The target is the nucleoid-associated protein DDW98_15975 from Gammaproteobacteria: MNSMAGPFDKLFEQARRLGDDMQRAAHDLANLEVTGEAGAGLIQVKLNGRREVNEVRIDPQLLRDQALLEDLLAGAMNDALRKLEKALGQKVTGMAGGFKMPGGFPGA

The starting binder is a 115-residue nanobody: EVQLVESGGGLVQAGESLRLSCAASGSISSIAMMGWYRQPPGKQREGVAAILSNGLIVYAESVKGRFAISKANAKNTVYLQMNSLRPEDTAVYYCKVHQRRVDYWGQGTQVTVSS

Structure prediction before any mutation:
């Protein structure tokens, strides 16, 4: 039982824990990165937790086919956005219990 | 609007072969990529092989020389010939078709390779 009297103390403790979790989550967001892909990896797009594009990699063989390149690039961007939204949702859940980031190669 | 039907999975012993097929139907127009992904137990889905509309073929490093992708354009069907199978190839294999900026996925077929 909380040794500080009354429900006001429990509210302050819960608010303090939420603030600590949000500070940790905000810091982790700056370092969060996801990789979207298309064309079985011929295009890779990396996004961070601030929704900034950190890297775009395009296999040179796609440079000869503008329509295919454009189609697959859009696919890779959408894949990255879906992965980022999943990672951000897990981070919000992790503020209460833990955070799981998408890992290693090959990514899906 | 695009439906994918995979077949050919099953249980085999290490060193054996399997051939997967995936037929695309529905609103087919301009397929940019047909390919295979797999999800090993407890791991994230990963790319295995793809063939693009311009004829480019891509393989994951772990399957080069063992797997071969091909397609039958008249049937809108993609195949994955899997040779020299290893236990680490155990996974649910998914067909993917990319058309007009949209990914379509099959339901998956289990491939299990016992030692």

The site combines a small, exposed stretch of the target (Glu37, Ala38, Gly39, Ala40, Gly41 and Leu42) with a largely helical region between Gln61 and Asp79, where nonpolar Leu68 and Leu72 lie among acidic residues. Numbering is sequential along each chain and follows no antibody scheme.

All structures and outcomes here are computed, not measured. Every edit is to the binder, and each mutant is built from and compared with the reference, the best design so far.

## Mutant 1: positions 52 and 103

Leu52 in CDR2 rests against target Leu42, Leu68 and Leu72, while Asp103 in CDR3 forms a salt bridge with target Arg82. Would Leu52→Phe with Asp103→Lys disrupt binding?

Yes, predicted binding is severely disrupted, and the mutant cannot be placed reliably. The ring may crowd the leucines and lysine may repel Arg82, but this pair cannot separate those effects.

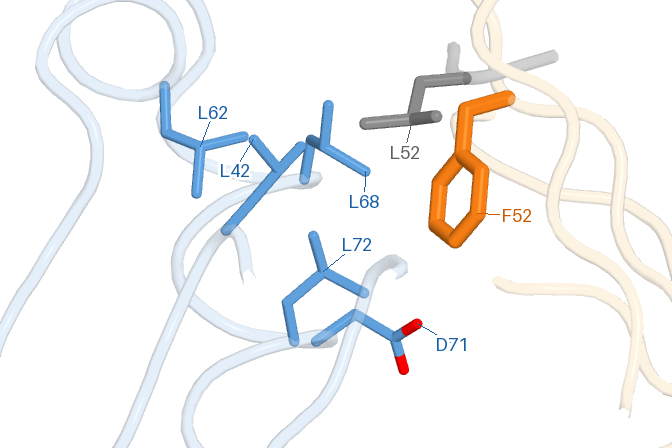
Leu52→Phe beside target Leu42, Leu68 and Leu72, with the old side chain gray, the new one orange and target residues blue. These views use one predicted model apiece and draw its polar contacts as dashes; the text goes by what most predictions agree on, which may be fewer bonds.

## Mutant 2: position 50

Ala50 in CDR2 just grazes target Ala40. Is Ala50→Thr an upgrade over the reference?

No, it is a predicted downgrade, with no dependable model of the complex. There may be too little room here for a branched side chain.

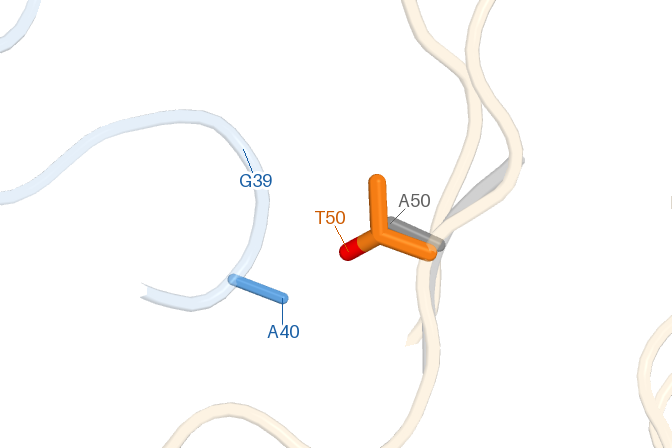
Ala50→Thr near target Gly39 and Ala40.

## Mutant 3: position 56

Say we put Leu56→Tyr into CDR2, where leucine lies against target Leu42 and Gln61. Gain, loss, or no real change?

A predicted loss. The new contacts are uncertain, but a long aromatic side chain may fit this spot less well than a compact aliphatic one.

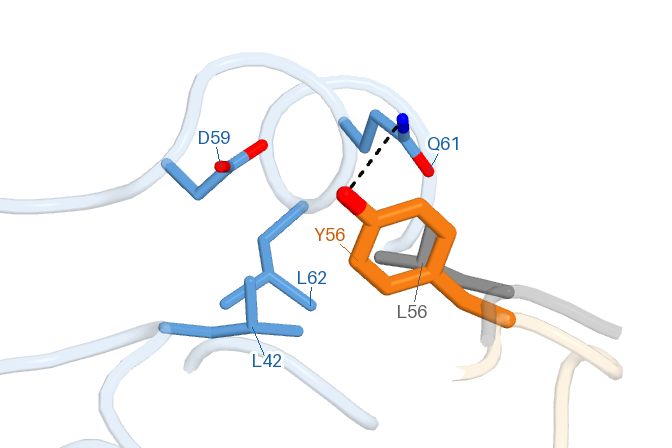
Leu56→Tyr with target Leu42, Gln61 and Leu62.

## Mutant 4: position 52

Consider Leu52→Val, which shortens the side chain touching target Leu42, Leu68 and Leu72. Does it raise, lower, or preserve binding?

It lowers predicted binding and leaves the docking unresolved. Valine is still nonpolar, so shape may be the trouble: it branches right beside the backbone.

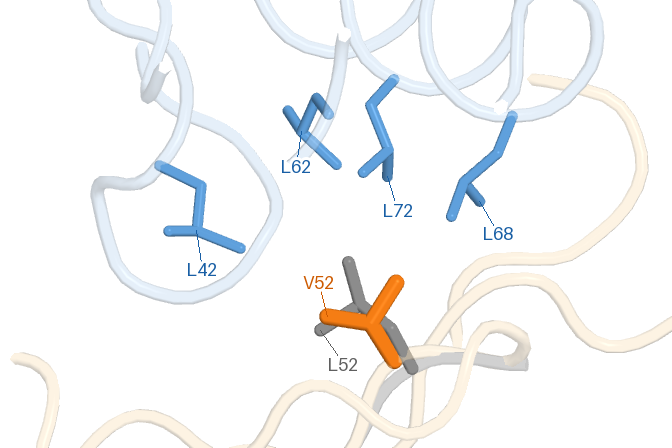
Leu52→Val among target Leu42, Leu62, Leu68 and Leu72.

## Mutant 5: positions 52, 54, 98 and 103

Leu52 meets the target leucines, and its CDR2 neighbour Asn54 touches Leu68. In CDR3, His98 hydrogen-bonds to target Asp71 and touches Leu72, and Asp103 pairs with target Arg82. What happens with Leu52→Met, Asn54→Gln, His98→Phe and Asp103→Ser?

Binding is predicted to go down, and no clear arrangement emerges. Giving up the polar CDR3 contacts could contribute, though no single edit can be blamed.

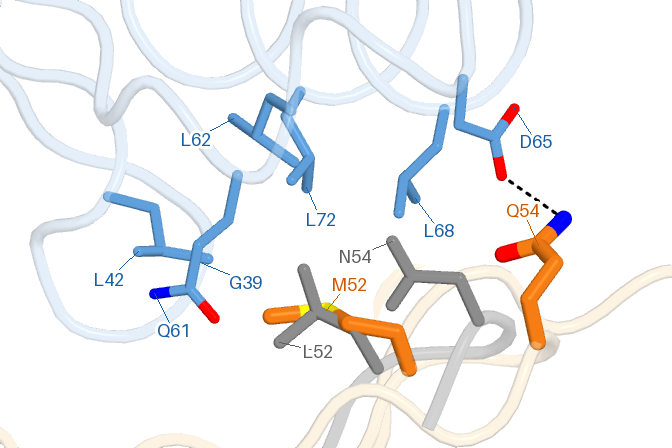
Leu52→Met and Asn54→Gln near target Leu42, Asp65, Leu68 and Leu72.

## Mutant 6: positions 58 and 100

Val58 in CDR2 sits against target Ala40 and Leu42, while Arg100 in CDR3 only brushes target Asp71. Would Val58→Ala with Arg100→Asn disrupt binding?

Yes, modelled binding weakens, with no trustworthy placement. Reduced packing at 58, or less positive charge near an acidic surface, might be responsible.

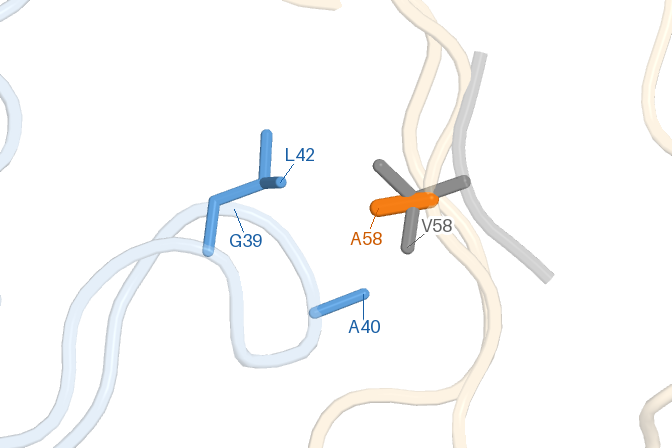
Val58→Ala beside target Gly39, Ala40 and Leu42.

## Mutant 7: positions 58, 98, 100 and 101

Val58 touches target Ala40 and Leu42. His98, Arg100 and Arg101 gather around target Asp71, with His98 also reaching Leu72 and Arg101 reaching Ala74. Is the combination of Val58→Ala, His98→Gln, Arg100→Gly and Arg101→Gly an upgrade?

No, it is a computed downgrade. The new contacts cannot be read with confidence, and so much changes together that the cause stays open.

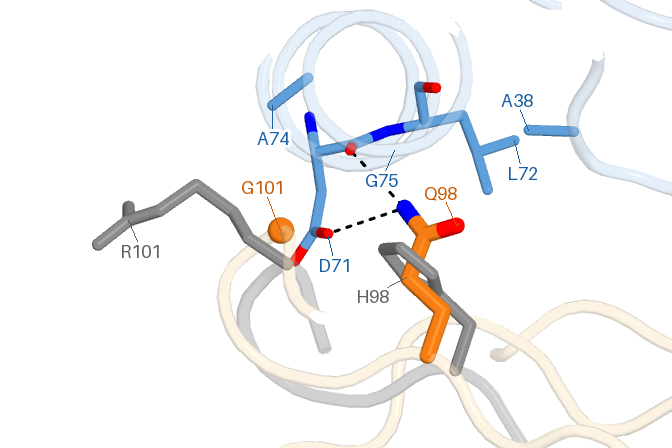
Arg101→Gly and His98→Gln with target Asp71, Leu72 and Ala74.

## Mutant 8: position 54

Say we introduce Asn54→Tyr, replacing a small amide that touches target Leu68. Gain, loss, or no real change?

A loss is predicted, and the binder's position becomes uncertain. Tyrosine can pack well against leucine, but may be too bulky here.

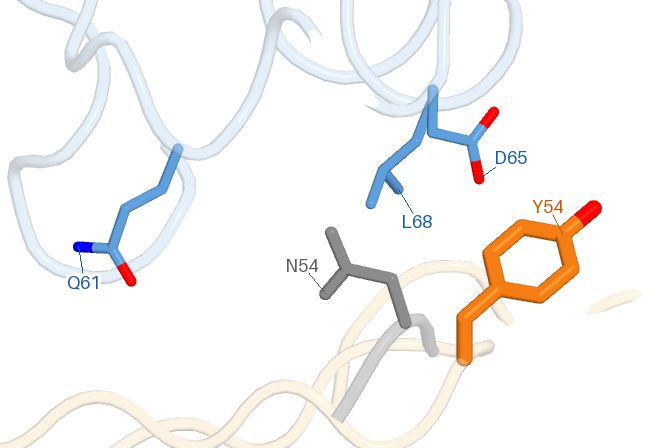
Asn54→Tyr near target Gln61, Asp65 and Leu68.

## Mutant 9: position 101

Consider Arg101→Tyr. The arginine lies along target Asp71 and Ala74, and its backbone hydrogen-bonds to Asp71. Does the edit raise, lower, or preserve binding?

It roughly preserves predicted binding. Tyrosine keeps the packing without the hydrogen bond, suggesting that arginine is not essential. The starting design remains the reference.

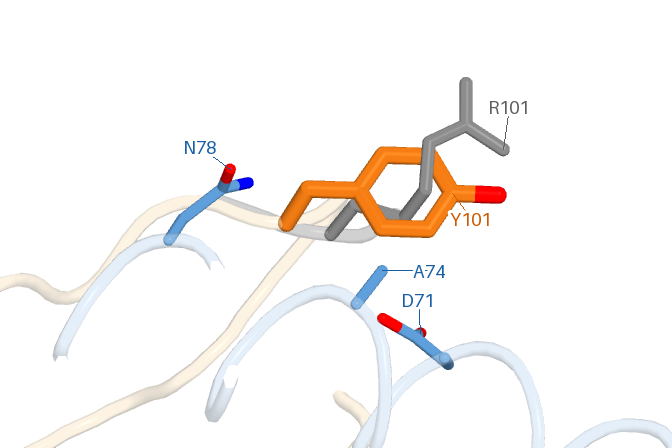
Arg101→Tyr with target Asp71, Ala74 and Asn78.

## Mutant 10: position 58

Val58 offers a nonpolar surface to target Ala40 and Leu42. What happens to binding in the Val58→Asn mutant?

It is predicted to go up, and this mutant becomes the reference. Asn58 still touches Leu42 and now hydrogen-bonds to the backbone of target Gly39 and Ala40. An amide probably suits this loop because its small residues leave the backbone accessible. The binder also shifts: its Ala50 settles against Gly39, and its Lys96 loses a salt bridge to target Glu37.

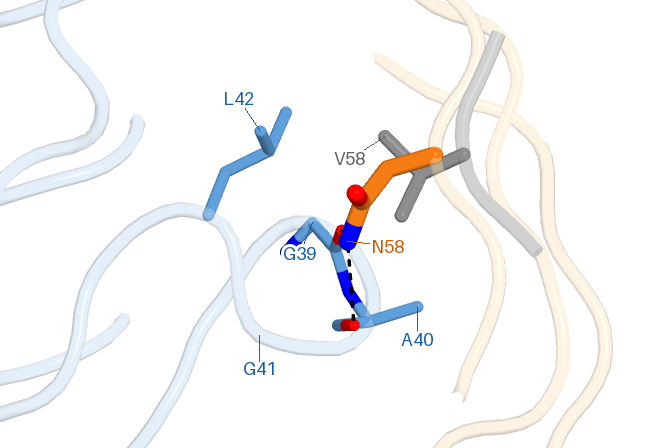
Val58→Asn beside target Gly39, Ala40, Gly41 and Leu42.

## Mutant 11: positions 54, 56, 58 and 101

Asn54 now hydrogen-bonds to target Asp65 as well as touching Leu68, and Leu56 meets target Leu42, Gln61 and Leu62. Asn58 holds the loop backbone, while Arg101 scarcely reaches target Asp71. Would Asn54→His, Leu56→His, Asn58→Phe and Arg101→Lys disrupt binding?

Yes, predicted binding falls sharply, leaving no convincing complex. Phenylalanine cannot supply the amide's hydrogen bonds, one plausible cause among these edits.

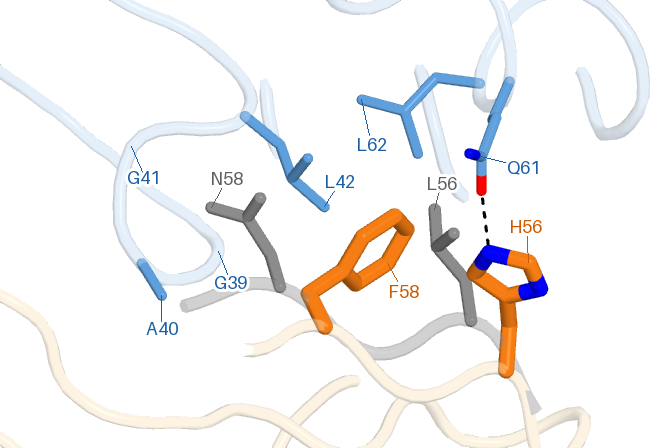
Asn58→Phe and Leu56→His near target Gly39, Ala40, Leu42 and Gln61.

## Mutant 12: position 52

Leu52 still nestles among target Leu42, Leu68 and Leu72. Is Leu52→Phe alone an upgrade over the reference?

No, it is a large predicted downgrade, without a reliable placement. Here the ring does harm by itself, probably because the space between the leucines cannot accommodate it.

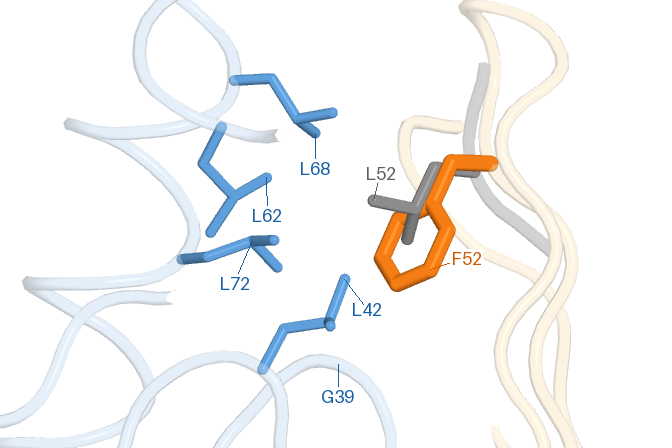
Leu52→Phe with target Leu42, Leu62, Leu68 and Leu72.

## Mutant 13: positions 56 and 98

Leu56 contacts target Leu42, Gln61 and Leu62, and His98 hydrogen-bonds to target Asp71. Say we make Leu56→Ile and His98→Leu. Gain, loss, or no real change?

A predicted gain, and both edits join the reference. Ile56 keeps only the Gln61 contact, while Leu98 packs against target Leu72. Elsewhere, Ala32 in CDR1 meets Asp71, and Arg101 gains packing and a salt bridge with target Glu70. Trading a hydrogen bond for nonpolar contact at 98 may help, but neither edit is tested alone.

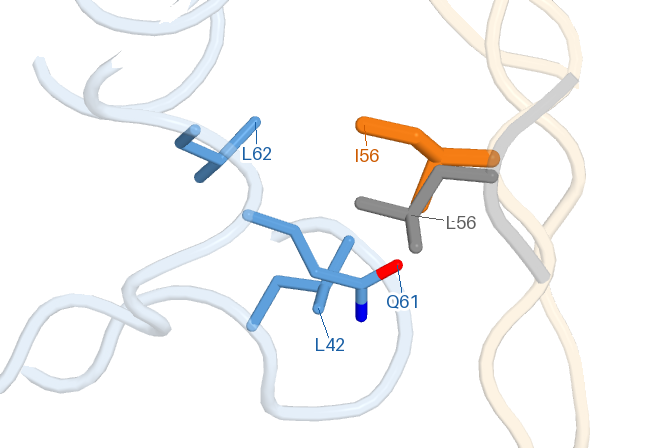
Leu56→Ile near target Leu42, Gln61 and Leu62.

## Mutant 14: positions 31, 53, 58 and 101

Consider Ile31→Asn, Ser53→Val, Asn58→Val and Arg101→Glu. Ile31 in CDR1 has no lasting target contact, Ser53 in CDR2 skims target Leu68, and Asn58 bonds to the target loop. Arg101 touches target Ala74 and forms salt bridges with Glu70 and Asp71. Does the set raise, lower, or preserve binding?

It greatly lowers computed binding, and the docking is unclear. Likely contributors are glutamate facing acidic residues and valine's inability to hydrogen-bond through its side chain.

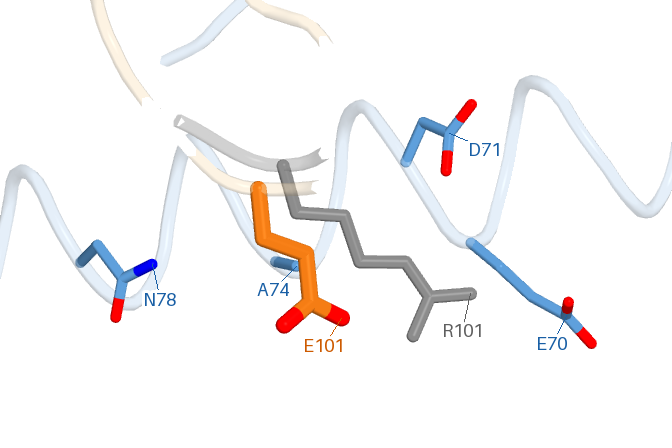
Arg101→Glu, with the mutant laid onto the earlier design's pose, near target Glu70, Asp71 and Ala74.

## Mutant 15: position 28

Ile28 in CDR1 makes no consistent contact with the target. What happens in the Ile28→Thr mutant?

Binding is expected to stay about the same. Threonine does not engage the target either, which probably explains the indifference. The edit is not kept.

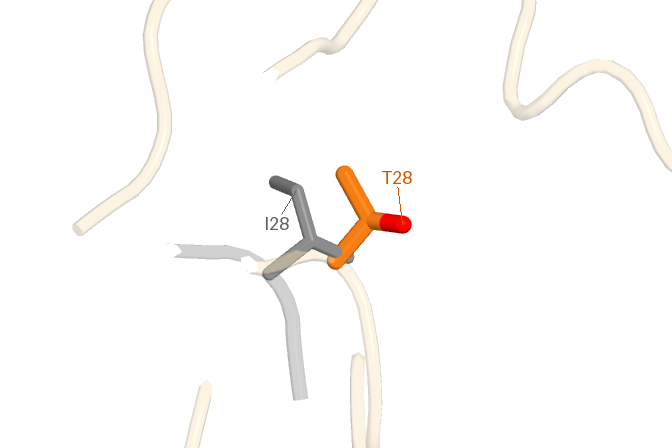
Ile28→Thr, with no target residue close enough to draw.

## Mutant 16: positions 98 and 103

Leu98 leans on target Leu72, and Asp103 pairs with target Arg82. Would Leu98→Ala with Asp103→Thr disrupt binding?

Yes, the predicted disruption is large. Neither new residue holds a target contact, and Arg101 stops packing against target Glu70. CDR3 seems to lose its footing, though each edit's share is unknown.

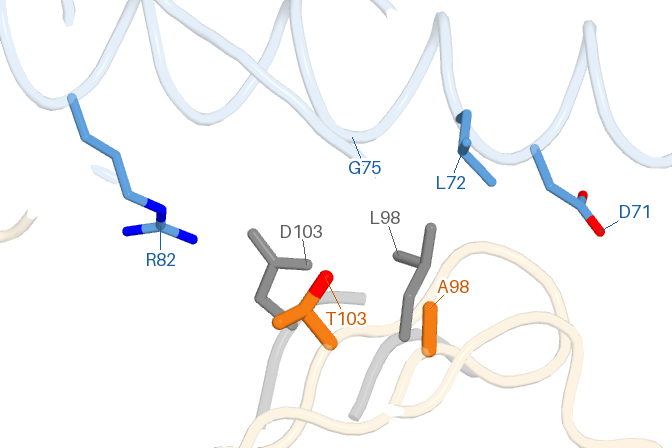
Leu98→Ala and Asp103→Thr with target Asp71, Leu72, Gly75 and Arg82.

## Mutant 17: positions 30, 33, 101 and 102

In CDR1, Ser30 lacks a stable target contact and Met33 lightly brushes target Gly39 and Leu72. In CDR3, Arg101 engages target Glu70, Asp71 and Ala74, while Val102 has no regular partner. Is the combination of Ser30→Gly, Met33→Ser, Arg101→Gly and Val102→Arg an upgrade?

Yes, it is a predicted upgrade, and all four edits enter the reference. The Arg101 salt bridges disappear, but the Gly101 backbone hydrogen-bonds to target Asn78. Ser33 only grazes Gly39, and neither Gly30 nor Arg102 holds the target. Lys96 regains its salt bridge to target Glu37 and Leu98 reaches target Gly75, although Asp103 now lies near the like charge of target Asp79. A more flexible CDR3 may seat better, but the credit belongs to the group.

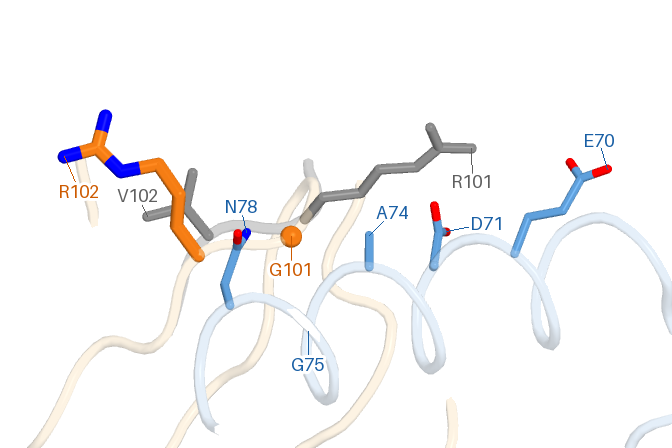
Arg101→Gly and Val102→Arg with target Glu70, Asp71, Gly75 and Asn78.

## Mutant 18: position 52

Say we make Leu52→Ala, trimming the side chain that touches target Leu42, Leu68 and Leu72. Gain, loss, or no real change?

No real change is predicted, so the reference keeps leucine. Ala52 touches only Leu68, binder Ile56 picks up Leu42, and Asn58 loses its hydrogen bond to target Gly39. Neighbouring packing may compensate, suggesting that this position tolerates a gap better than an awkward shape.

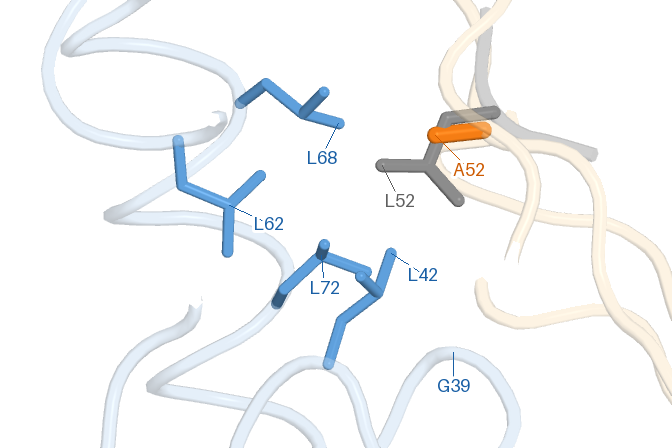
Leu52→Ala among target Gly39, Leu42, Leu68 and Leu72.

## What this target wants

The best design overall is mutant 17, whose predicted binding is far better than the start's and whose interface is modelled with confidence. It carries Ser30→Gly, Met33→Ser, Leu56→Ile, Val58→Asn, His98→Leu, Arg101→Gly and Val102→Arg.

Its sequence is: EVQLVESGGGLVQAGESLRLSCAASGSISGIASMGWYRQPPGKQREGVAAILSNGIINYAESVKGRFAISKANAKNTVYLQMNSLRPEDTAVYYCKVLQRGRDYWGQGTQVTVSS

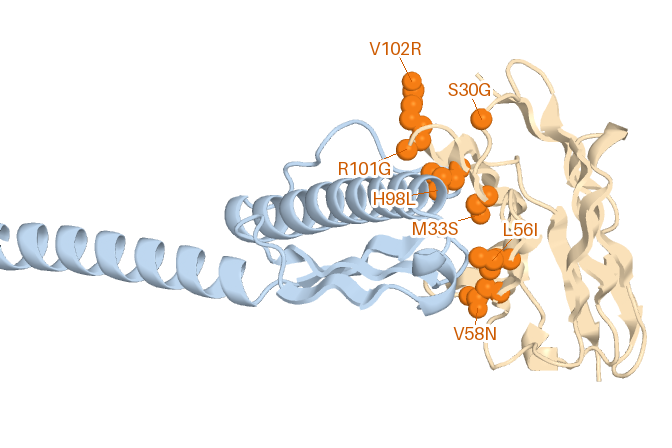
The final complex, with the target pale blue, the binder pale orange and side chains that differ from the start as orange spheres.

At the target's Gly39 and Ala40, the predictions favor hydrogen bonds to the backbone. Asparagine at binder position 58 is the only gain traced to a single edit. Around it, small Ala50 fits against Gly39, framework Tyr37 bonds to target Glu37 and the Ala40 backbone, and Lys96 supplies a positive partner for Glu37.

Along the target's helices, they favor aliphatic side chains: Leu52 among the leucines (alanine is tolerated), Ile56 against Gln61, and Leu98 against Leu72 and Gly75. Binder Asn54 and Gly101 add hydrogen bonds to target Asp65 and Asn78, respectively. The gains involving 56, 98 and 101 come only from combined edits.

The predictions argue most strongly against phenylalanine at 52, and also against valine there, threonine at 50, and tyrosine at 54 or 56. Combined edits cast less certain doubt on replacing Asn58, shrinking Leu98 or placing an acid at 101. Overall, they favor compact side chains that match the leucine patch and polar groups that reach the loop backbone, with no added aromatic bulk in CDR2.